Replacements in a minibinder designed against a bacterial VWA domain

The target, a bacterial VWA domain-containing protein: MFGSIPPTLTKDPVMTSDLDAVAFAVNPEPRCACLLVLDVSGSMEGERIDALNEGLQVFQDALRQDELAAKRVEVGILSFGDSVRIVQDFVTADEFVAPTLVADGVTPMGEAVEQGLDMIEARKRVYDANGIAFSSTVPGSS

The starting binder, 63 residues long: PTLFERIAEDAIKSDIDLLILVDKDYPDIYEIDKKGNIYRVRIPKSKPDDLPNAVFEPVANRQ

Co-folded model of the target and the binder:
């Protein structure tokens, strides 16, 4: 379930995991990707990381209250502290489980944003490969 | 309403992809529209939890 955005080993052919194939077969709703990129560097220790973790619980609860959004919105999480880390690959909001994060490290924010943008684009290619509608239109790239 | 309640409401209503950067001082949000253009949203410091009043600043990669 992890490792969804490794270095570009699958640049052209899109690999669909077994879990994705089952999820798309059961739930063919169009998708929107929502990626959280979360600062867990050492300056977040204490009240800030506690508030972040509480906020993630609130986020999970709010998404689950809307049954259609719970099947349409996919949530992924990157963190950045000592390094950029995929905390959670994209799952539908009804399967999203808020993690408990620990603050540590020095912040590579620019790397996290770049990886996050790449992760969203990679997910859209998975949607496309499985016939799942998503926010439209990457112009004719191949 | 907390920041994450507002982020959840925006995700629920959105028909575009979102990249939401949460930093210790205040969040930035990157919206990716249906054409693939990327916009950076910076929430004003005086209202860090108020996403509907966010100031949108385009990223210099418009087409």
């Amino acid at each position: 379930m992890f490792g969804s955005i490794p270095p570009t080993l699958t640049k052209d052919p899109v690999m669909t995991s077994d879990l994705d194939a089952v999820a798309f077969a059961v739930n063919p709703e169009p998708r929107c990707a929502c990626l959280l990129v979360l600062d867990v560097s050492g300056s977040m220790e204490g009240e800030r990381i506690d508030a972040l973790n509480e906020g993630l619980q609130v986020f999970q609860d709010a998404l689950r209250q809307d049954e259609l959004a719970a099947k349409r919105v996919e949530v992924g999480i990157l963190s950045f502290g000592d390094s950029v880390r995929i905390v959670q690959d994209f799952v539908t909001a009804d399967e999203f489980v808020a993690p408990t994060l620990v603050a540590d490290g020095v912040t590579p924010m620019g790397e996290a944003v770049e990886q996050g943008l790449d992760m969203i684009e990679a997910r859209k290619r998975v949607y496309d490969a499985n016939g799942i509608a998503f926010s439209s239109t990457v112009p004719g790239s191949s | 309403p907390t920041l994450f309640e507002r982020i959840a409401e925006d995700a629920i209503k959105s028909d575009i992809d979102l990249l939401i950067l949460v930093d210790k001082d205040y969040p930035d949000i990157y919206e990716i529209d249906k054409k693939g253009n990327i916009y950076r949203v910076r929430i004003p410091k005086s209202k860090p939890d108020d996403l509907p009043n966010a100031v949108f600043e385009p990223v210099a990669n418009r087409q």

The site combines a strand with the helices on either side of it. The binder's first strand, Leu18 to Val22, pairs through backbone hydrogen bonds with the target's Ala33 to Asp39. On one side, the binder's first helix lies across target Leu52, Phe59 and Leu63. On the other, binder Leu19 and Leu21 meet a hydrophobic surface that includes target Phe80, Met109, Val113 and Leu117. All structures here are predicted, and each effect comes from a computed assessment of the interface, not from measurement. Each round is compared with the parent, the best design up to that point.

Round 1 makes Ala8Lys/Asp23Ala, which is expected to hurt. In the parent, Ala8 rests against the target's Phe59, and Asp23 touches target Met109 while lying near the like charge of Asp39. The variant cannot be placed with confidence, so its contacts are unknown. Removing an acid from beside another acid looks harmless, which makes the long, charged lysine against an aromatic ring the likelier culprit.

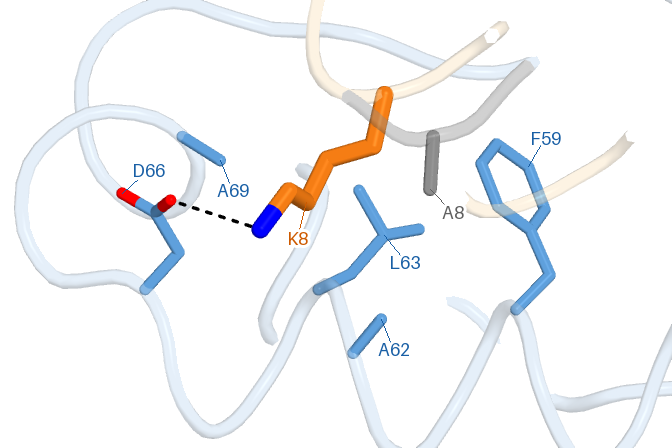
Ala8Lys near target Phe59, Ala62 and Leu63, with the old side chain in gray, the new one in orange and target residues in blue. Dashes in these pictures mark polar contacts in a single prediction; the text counts only contacts that most of the models share.

Round 2, Ala11Glu/Ile12Asn, is also expected to hurt. The binder's Ala11 only grazes target Cys34, Leu63, Arg72 and Val73, while Ile12 sits against Leu63, Asp66 and Ala69. No reliable binding mode emerges. Both replacements bring polar groups to a largely nonpolar face, where shedding their water may cost more than they recover.

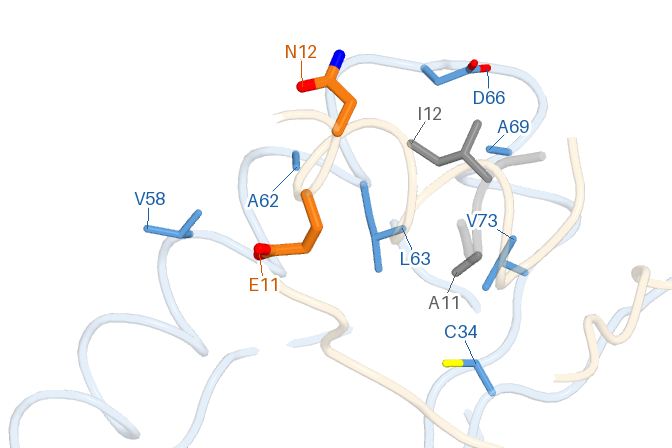
Ala11Glu/Ile12Asn laid onto the parent's pose, near target Cys34, Leu63, Asp66 and Ala69.

Ala11Phe/Leu19Val, in round 3, is expected to hurt as well, and the binder's position becomes uncertain. Both new side chains are hydrophobic, so the trouble may be shape. Phenylalanine could be too large for the space around binder position 11, and valine may fall short of the target's Val37, Gly116, Leu117 and Ile120, all of which Leu19 reaches.

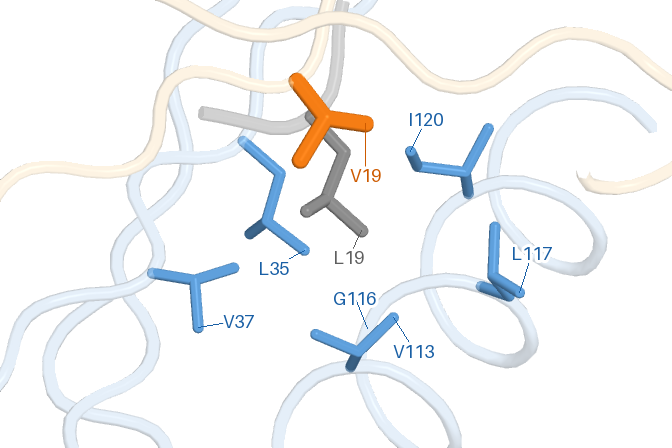
Leu19Val near target Val37, Gly116, Leu117 and Ile120.

In round 4, Ala8Val/Ala11Pro/Leu18Arg is expected to hurt and yields no dependable complex. The parent's Leu18 makes backbone hydrogen bonds to target Ala33 and Leu35 and leans on Cys34. Arginine could keep those bonds but would put a charge beside the cysteine. Proline and, less severely, valine are also poor helix residues, so the helix facing target Phe59 may suffer too.

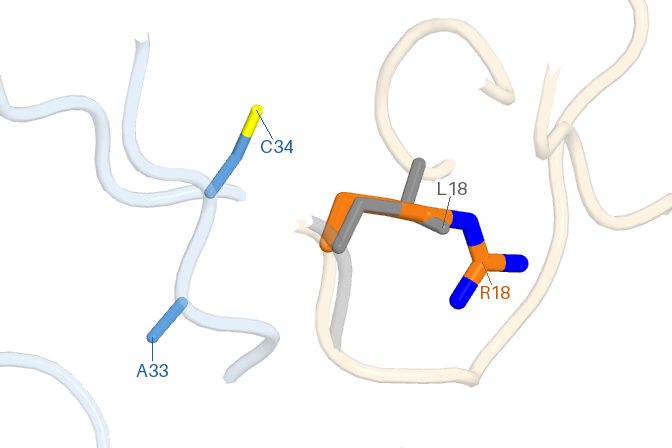
Leu18Arg beside target Ala33 and Cys34.

Round 5 tries Ile7Leu/Ala11Ile/Ile20Gln, and it is expected to hurt. The parent's Ile7 touches target Phe59, and Ile20 pairs with the backbone of Leu35 and Val37 while its side chain meets Leu36. The variant has no well-defined placement. Leucine is a mild substitute, so I would sooner suspect a polar glutamine within the strand pairing, or extra bulk at binder position 11.

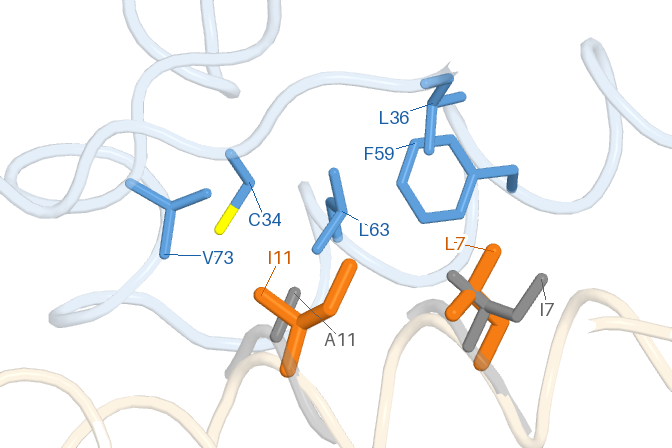
Ile7Leu and Ala11Ile near target Leu36, Phe59, Leu63 and Val73.

With Glu5Asp/Ile7Tyr, round 6 is expected to hurt, again leaving the docking unresolved. Binder Glu5 and Ile7 originally contact target Val58 and Phe59, respectively. Aspartate keeps the charge but has less reach and is less comfortable in a helix, and tyrosine may crowd the phenylalanine.

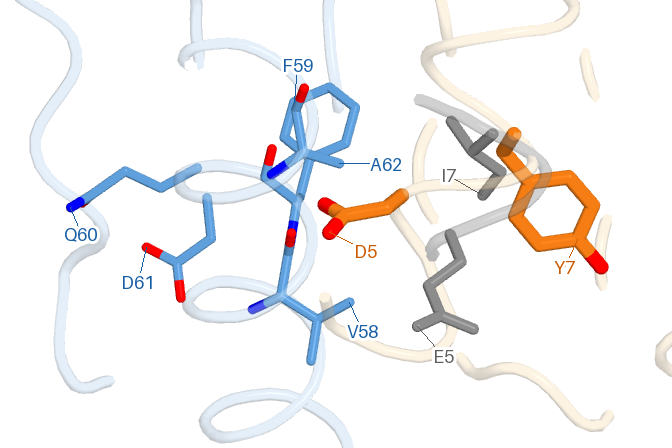
Glu5Asp/Ile7Tyr laid onto the parent's pose, near target Val58, Phe59 and Ala62.

Round 7 brings Phe4Tyr/Asp33Leu/Ile38Leu, a set expected to hurt. The parent's Phe4 nestles among target Leu52, Gly55, Leu56 and Phe59, its Ile38 touches Leu117, and its Asp33 has no lasting partner on the target. The prediction does not settle on a complex. Tyrosine's hydroxyl may be unwelcome in that nonpolar hollow, though the other replacements could disturb the binder's own sheet.

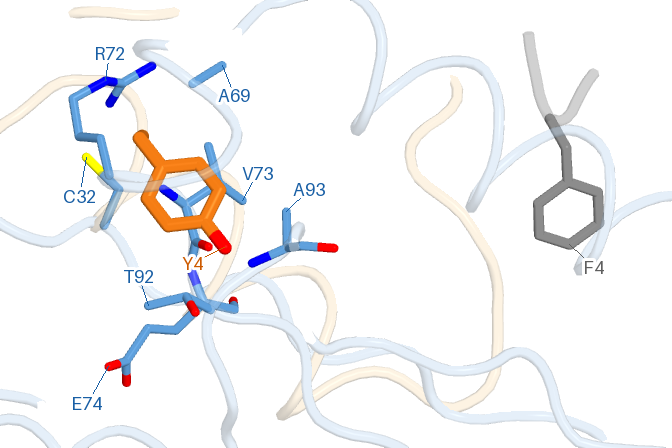
Phe4Tyr laid onto the parent's pose, with target Cys32, Ala69, Arg72 and Val73 drawn.

Glu5Lys/Leu19Arg/Lys35Arg is expected to hurt in round 8, where the binder again lacks a trustworthy position. Its Lys35 makes no steady contact to begin with, and the charge reversal at position 5 occurs beside an uncharged target residue, Val58. Arginine at 19 is the stronger suspect, since it puts a charge where leucine lay among target Val37, Leu117 and Ile120.

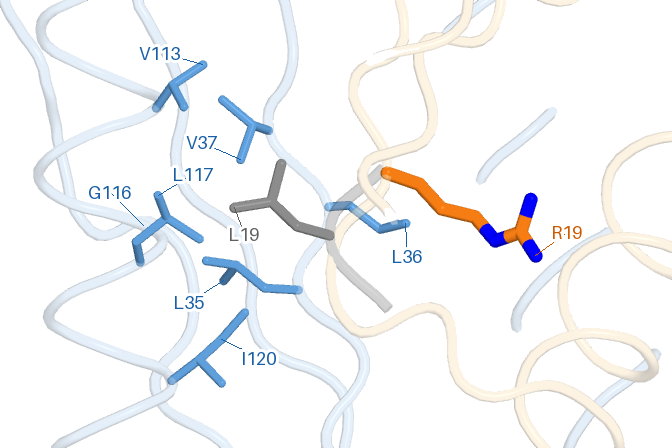
Leu19Arg near target Val37, Val113, Leu117 and Ile120.

Round 9, Ile12Ala/Ser14Ala/Val22Phe, is expected to hurt and gives no convincing arrangement of the two chains. Alanine at 12 removes most of the side chain that met target Leu63 and Ala69. Binder Ser14 bonds to Arg72 through backbone, which alanine could in principle preserve. Val22 pairs with target Val37 and Asp39 and touches Leu38, where a phenyl ring may not fit.

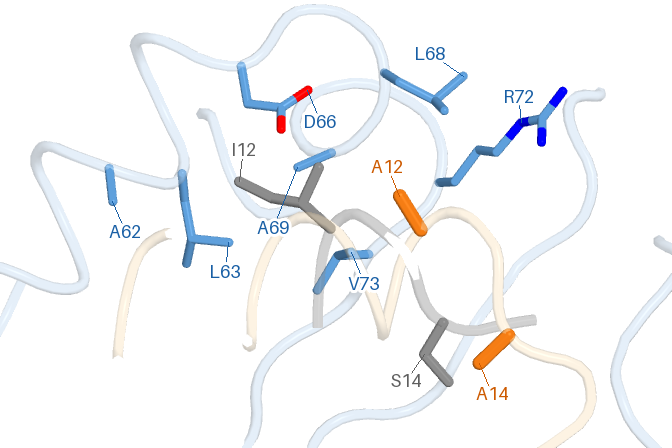
Ile12Ala and Ser14Ala near target Leu63, Asp66, Ala69 and Arg72.

Round 10 makes Asp10Tyr/Asp17Glu, which is expected to help greatly, and the variant becomes the parent. Binder position 10 has no steady target contact before or after. Asp17 had a hydrogen bond to the backbone of target Ala33, contacts with Ile120 and Lys124, and a salt bridge to that lysine. Glu17 gives up the salt bridge but keeps the rest, and it now also touches Phe134 and hydrogen-bonds to Ser135. The extra methylene plausibly lets it reach this target loop, although tyrosine could contribute indirectly.

Elsewhere, binder Phe4 trades target Leu56 for Val58, Ile20 gains Cys34, and Lys24 loses Ser43. The like-charge encounter between binder Asp23 and target Asp39 also eases.

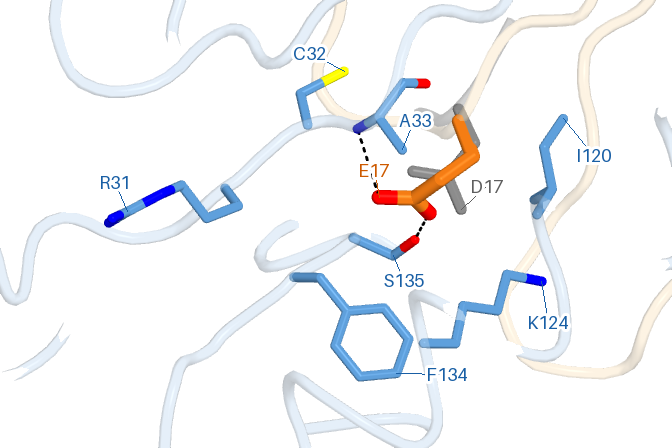
Asp17Glu among target Ala33, Ile120, Lys124, Phe134 and Ser135.

In round 11, Leu19Phe/Leu21Lys is expected to hurt badly. Phe19 keeps leucine's partners on the target and adds Leu35 and Val113. Lys21, however, holds only Met109, where leucine also reached Val37, Phe80 and Val113. The binder shifts, and its Ile32, Asp33 and Lys34 lose contact with target Leu117, Lys124 and Ser135, respectively. A charge in this hydrophobic patch is the likely problem, but the larger ring may also push the binder out of place.

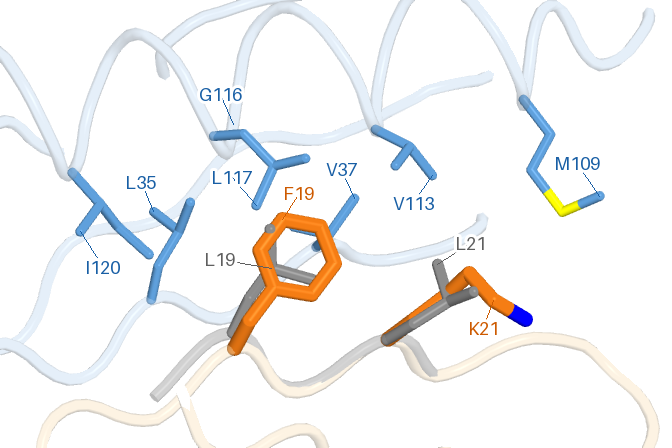
Leu19Phe/Leu21Lys near target Leu35, Val37, Met109, Val113 and Leu117.

Ala8Val/Lys13Tyr/Ile16Leu, in round 12, is expected to hurt considerably, with the binding mode left undetermined. The parent's Lys13 only brushes target Arg72, and Ile16 makes glancing contact with Cys32 and Ser135. Ala8 lies against both Phe59 and Leu63, so a branched valine may be too bulky there, a reading consistent with rounds 1 and 4.

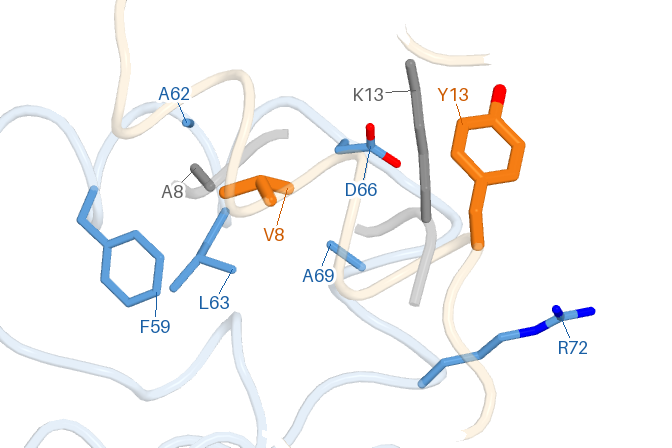
Ala8Val and Lys13Tyr near target Phe59, Leu63 and Arg72.

Round 13 introduces Ile16Leu/Glu17Arg/Asp23Leu and is expected to hurt a great deal. The variant cannot be reliably docked. Arginine cannot accept hydrogen bonds as the Glu17 carboxylate can around target Ala33 and Ser135, and it would bring positive charge up to Lys124. That seems the simplest explanation, though the binder's Ile16 and its Asp23, which touches target Asp39, change too.

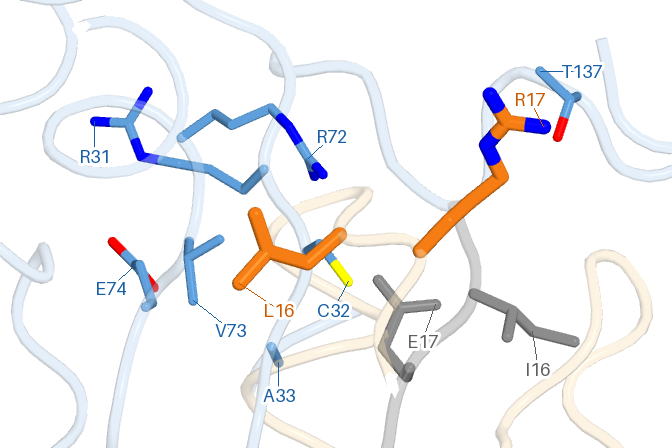
Ile16Leu and Glu17Arg laid onto the parent's pose, near target Arg31, Cys32 and Ala33.

For round 14, Phe4Ala/Leu18Gln/Leu21Lys is expected to hurt severely, and no clear complex forms in the prediction. Alanine removes the ring that covered target Leu52, Gly55, Val58 and Phe59. Glutamine puts a polar group by Cys34, and lysine again faces the patch around Phe80. Hydrophobic contact is probably lost on both sides of the paired strand at once.

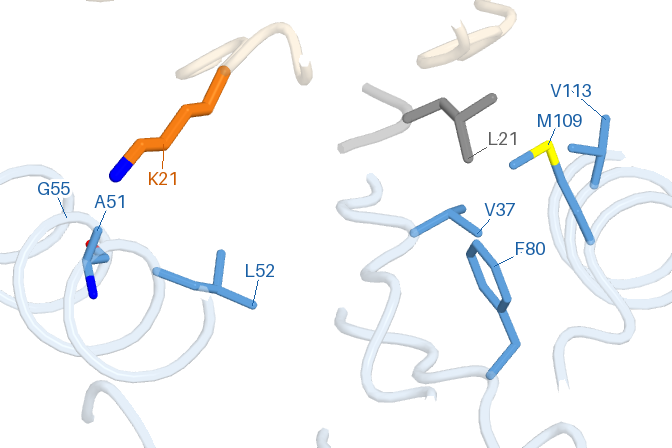
Leu21Lys with target Val37, Phe80, Met109 and Val113.

Round 15, Glu5Trp/Lys24Ile, is expected to hurt markedly, leaving the binder's placement in doubt. In the parent, Glu5 touches target Val58 and Lys24 lies along Arg48. Both replacements exchange a flexible, charged side chain for a stiffer hydrophobic one, but these modest contacts do not explain so large a loss.

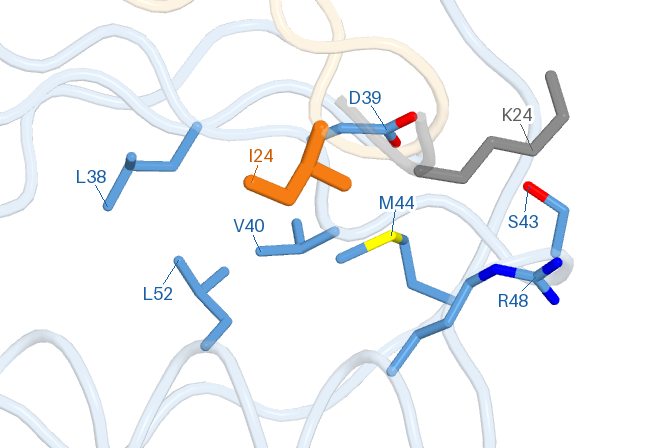
Lys24Ile near target Asp39, Ser43, Met44 and Arg48.

Pro27Val/Pro44Asp/Val59Ile, in round 16, is expected to help greatly, and all three replacements pass into the new parent. None of these binder positions has a steady target contact before or after. Elsewhere, binder Leu19 gains target Leu35 and Tyr30 gains Val113, while Ala8 loses Leu63. These small changes hardly account for the improvement. Both prolines sat in strands, where proline lacks the amide hydrogen used in pairing, so removing them may steady the binder's own sheet.

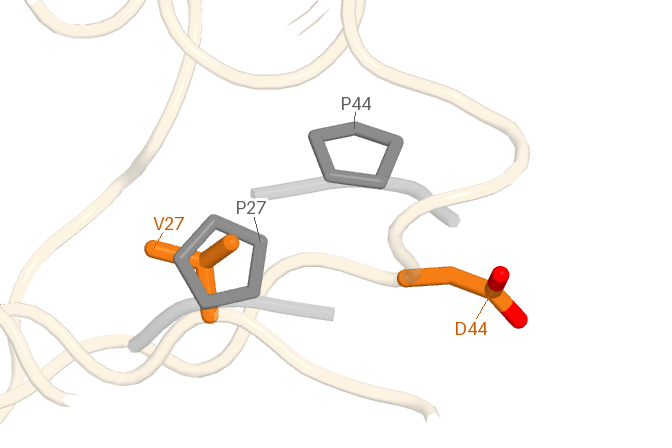
Pro27Val and Pro44Asp, with no target residue close enough to be drawn.

Round 17 makes Phe4Val/Glu17Lys/Ile32Pro, which is expected to hurt heavily. The binder adopts a different pose. Val4 touches target Thr137 instead of the hollow by Phe59, Lys17 keeps none of glutamate's contacts, and Pro32 loses the contact isoleucine made with Leu117. A smaller anchor, a reversed charge and a proline in a strand could each contribute.

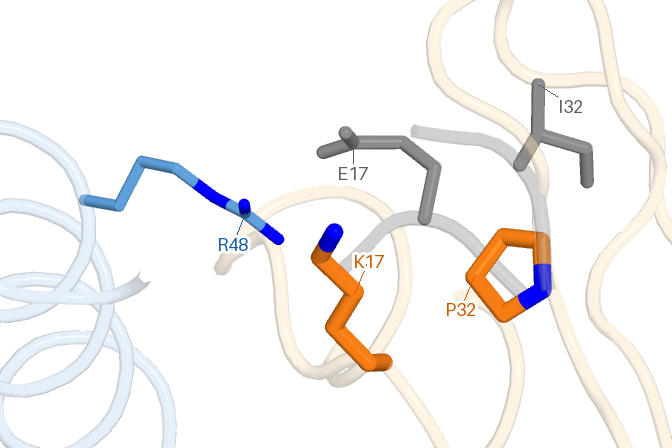
Phe4Val/Glu17Lys/Ile32Pro, showing positions 17 and 32 with the parent laid onto the new pose and target Arg48 drawn.

The best design overall is the one from round 16, carrying Asp10Tyr/Asp17Glu/Pro27Val/Pro44Asp/Val59Ile. Its interface is predicted with confidence and is computed to be far better than the starting one.

Its sequence is: PTLFERIAEYAIKSDIELLILVDKDYVDIYEIDKKGNIYRVRIDKSKPDDLPNAVFEPIANRQ

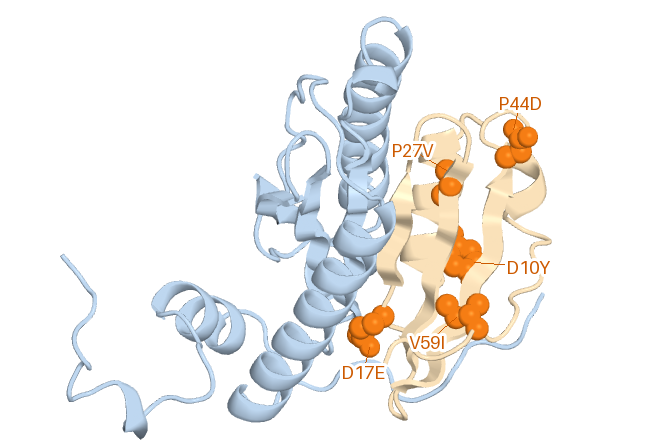
The final complex, with the target in pale blue, the binder in pale orange and the side chains that differ from the start as orange spheres.

Every round changes several residues together, so preferences at single positions remain inferences. The predictions favor a binder strand that pairs with target Ala33 to Asp39 and carries aliphatic side chains at positions 18 to 22, especially Leu19 and Leu21 toward target Val37, Phe80, Met109 and Leu117. In the binder's helix they favor Phe4 and Ile7 against target Phe59, small alanines at 8 and 11, and Ile12 against target Leu63. At binder position 17 they favor glutamate, reaching target Ala33 and Ser135 beside Lys124. Binder Tyr30, Ile32 and Ile38 extend the hydrophobic cover over target Val113 and Leu117, and in the final model binder Arg62 adds a salt bridge to target Asp118.

The predictions disfavor designs with charged or polar side chains on the hydrophobic face of the paired strand, added bulk at binder positions 8 and 11, a smaller residue at 4, or a positive charge at 17. They also suggest keeping proline out of the binder's strands, even where those strands do not touch the target.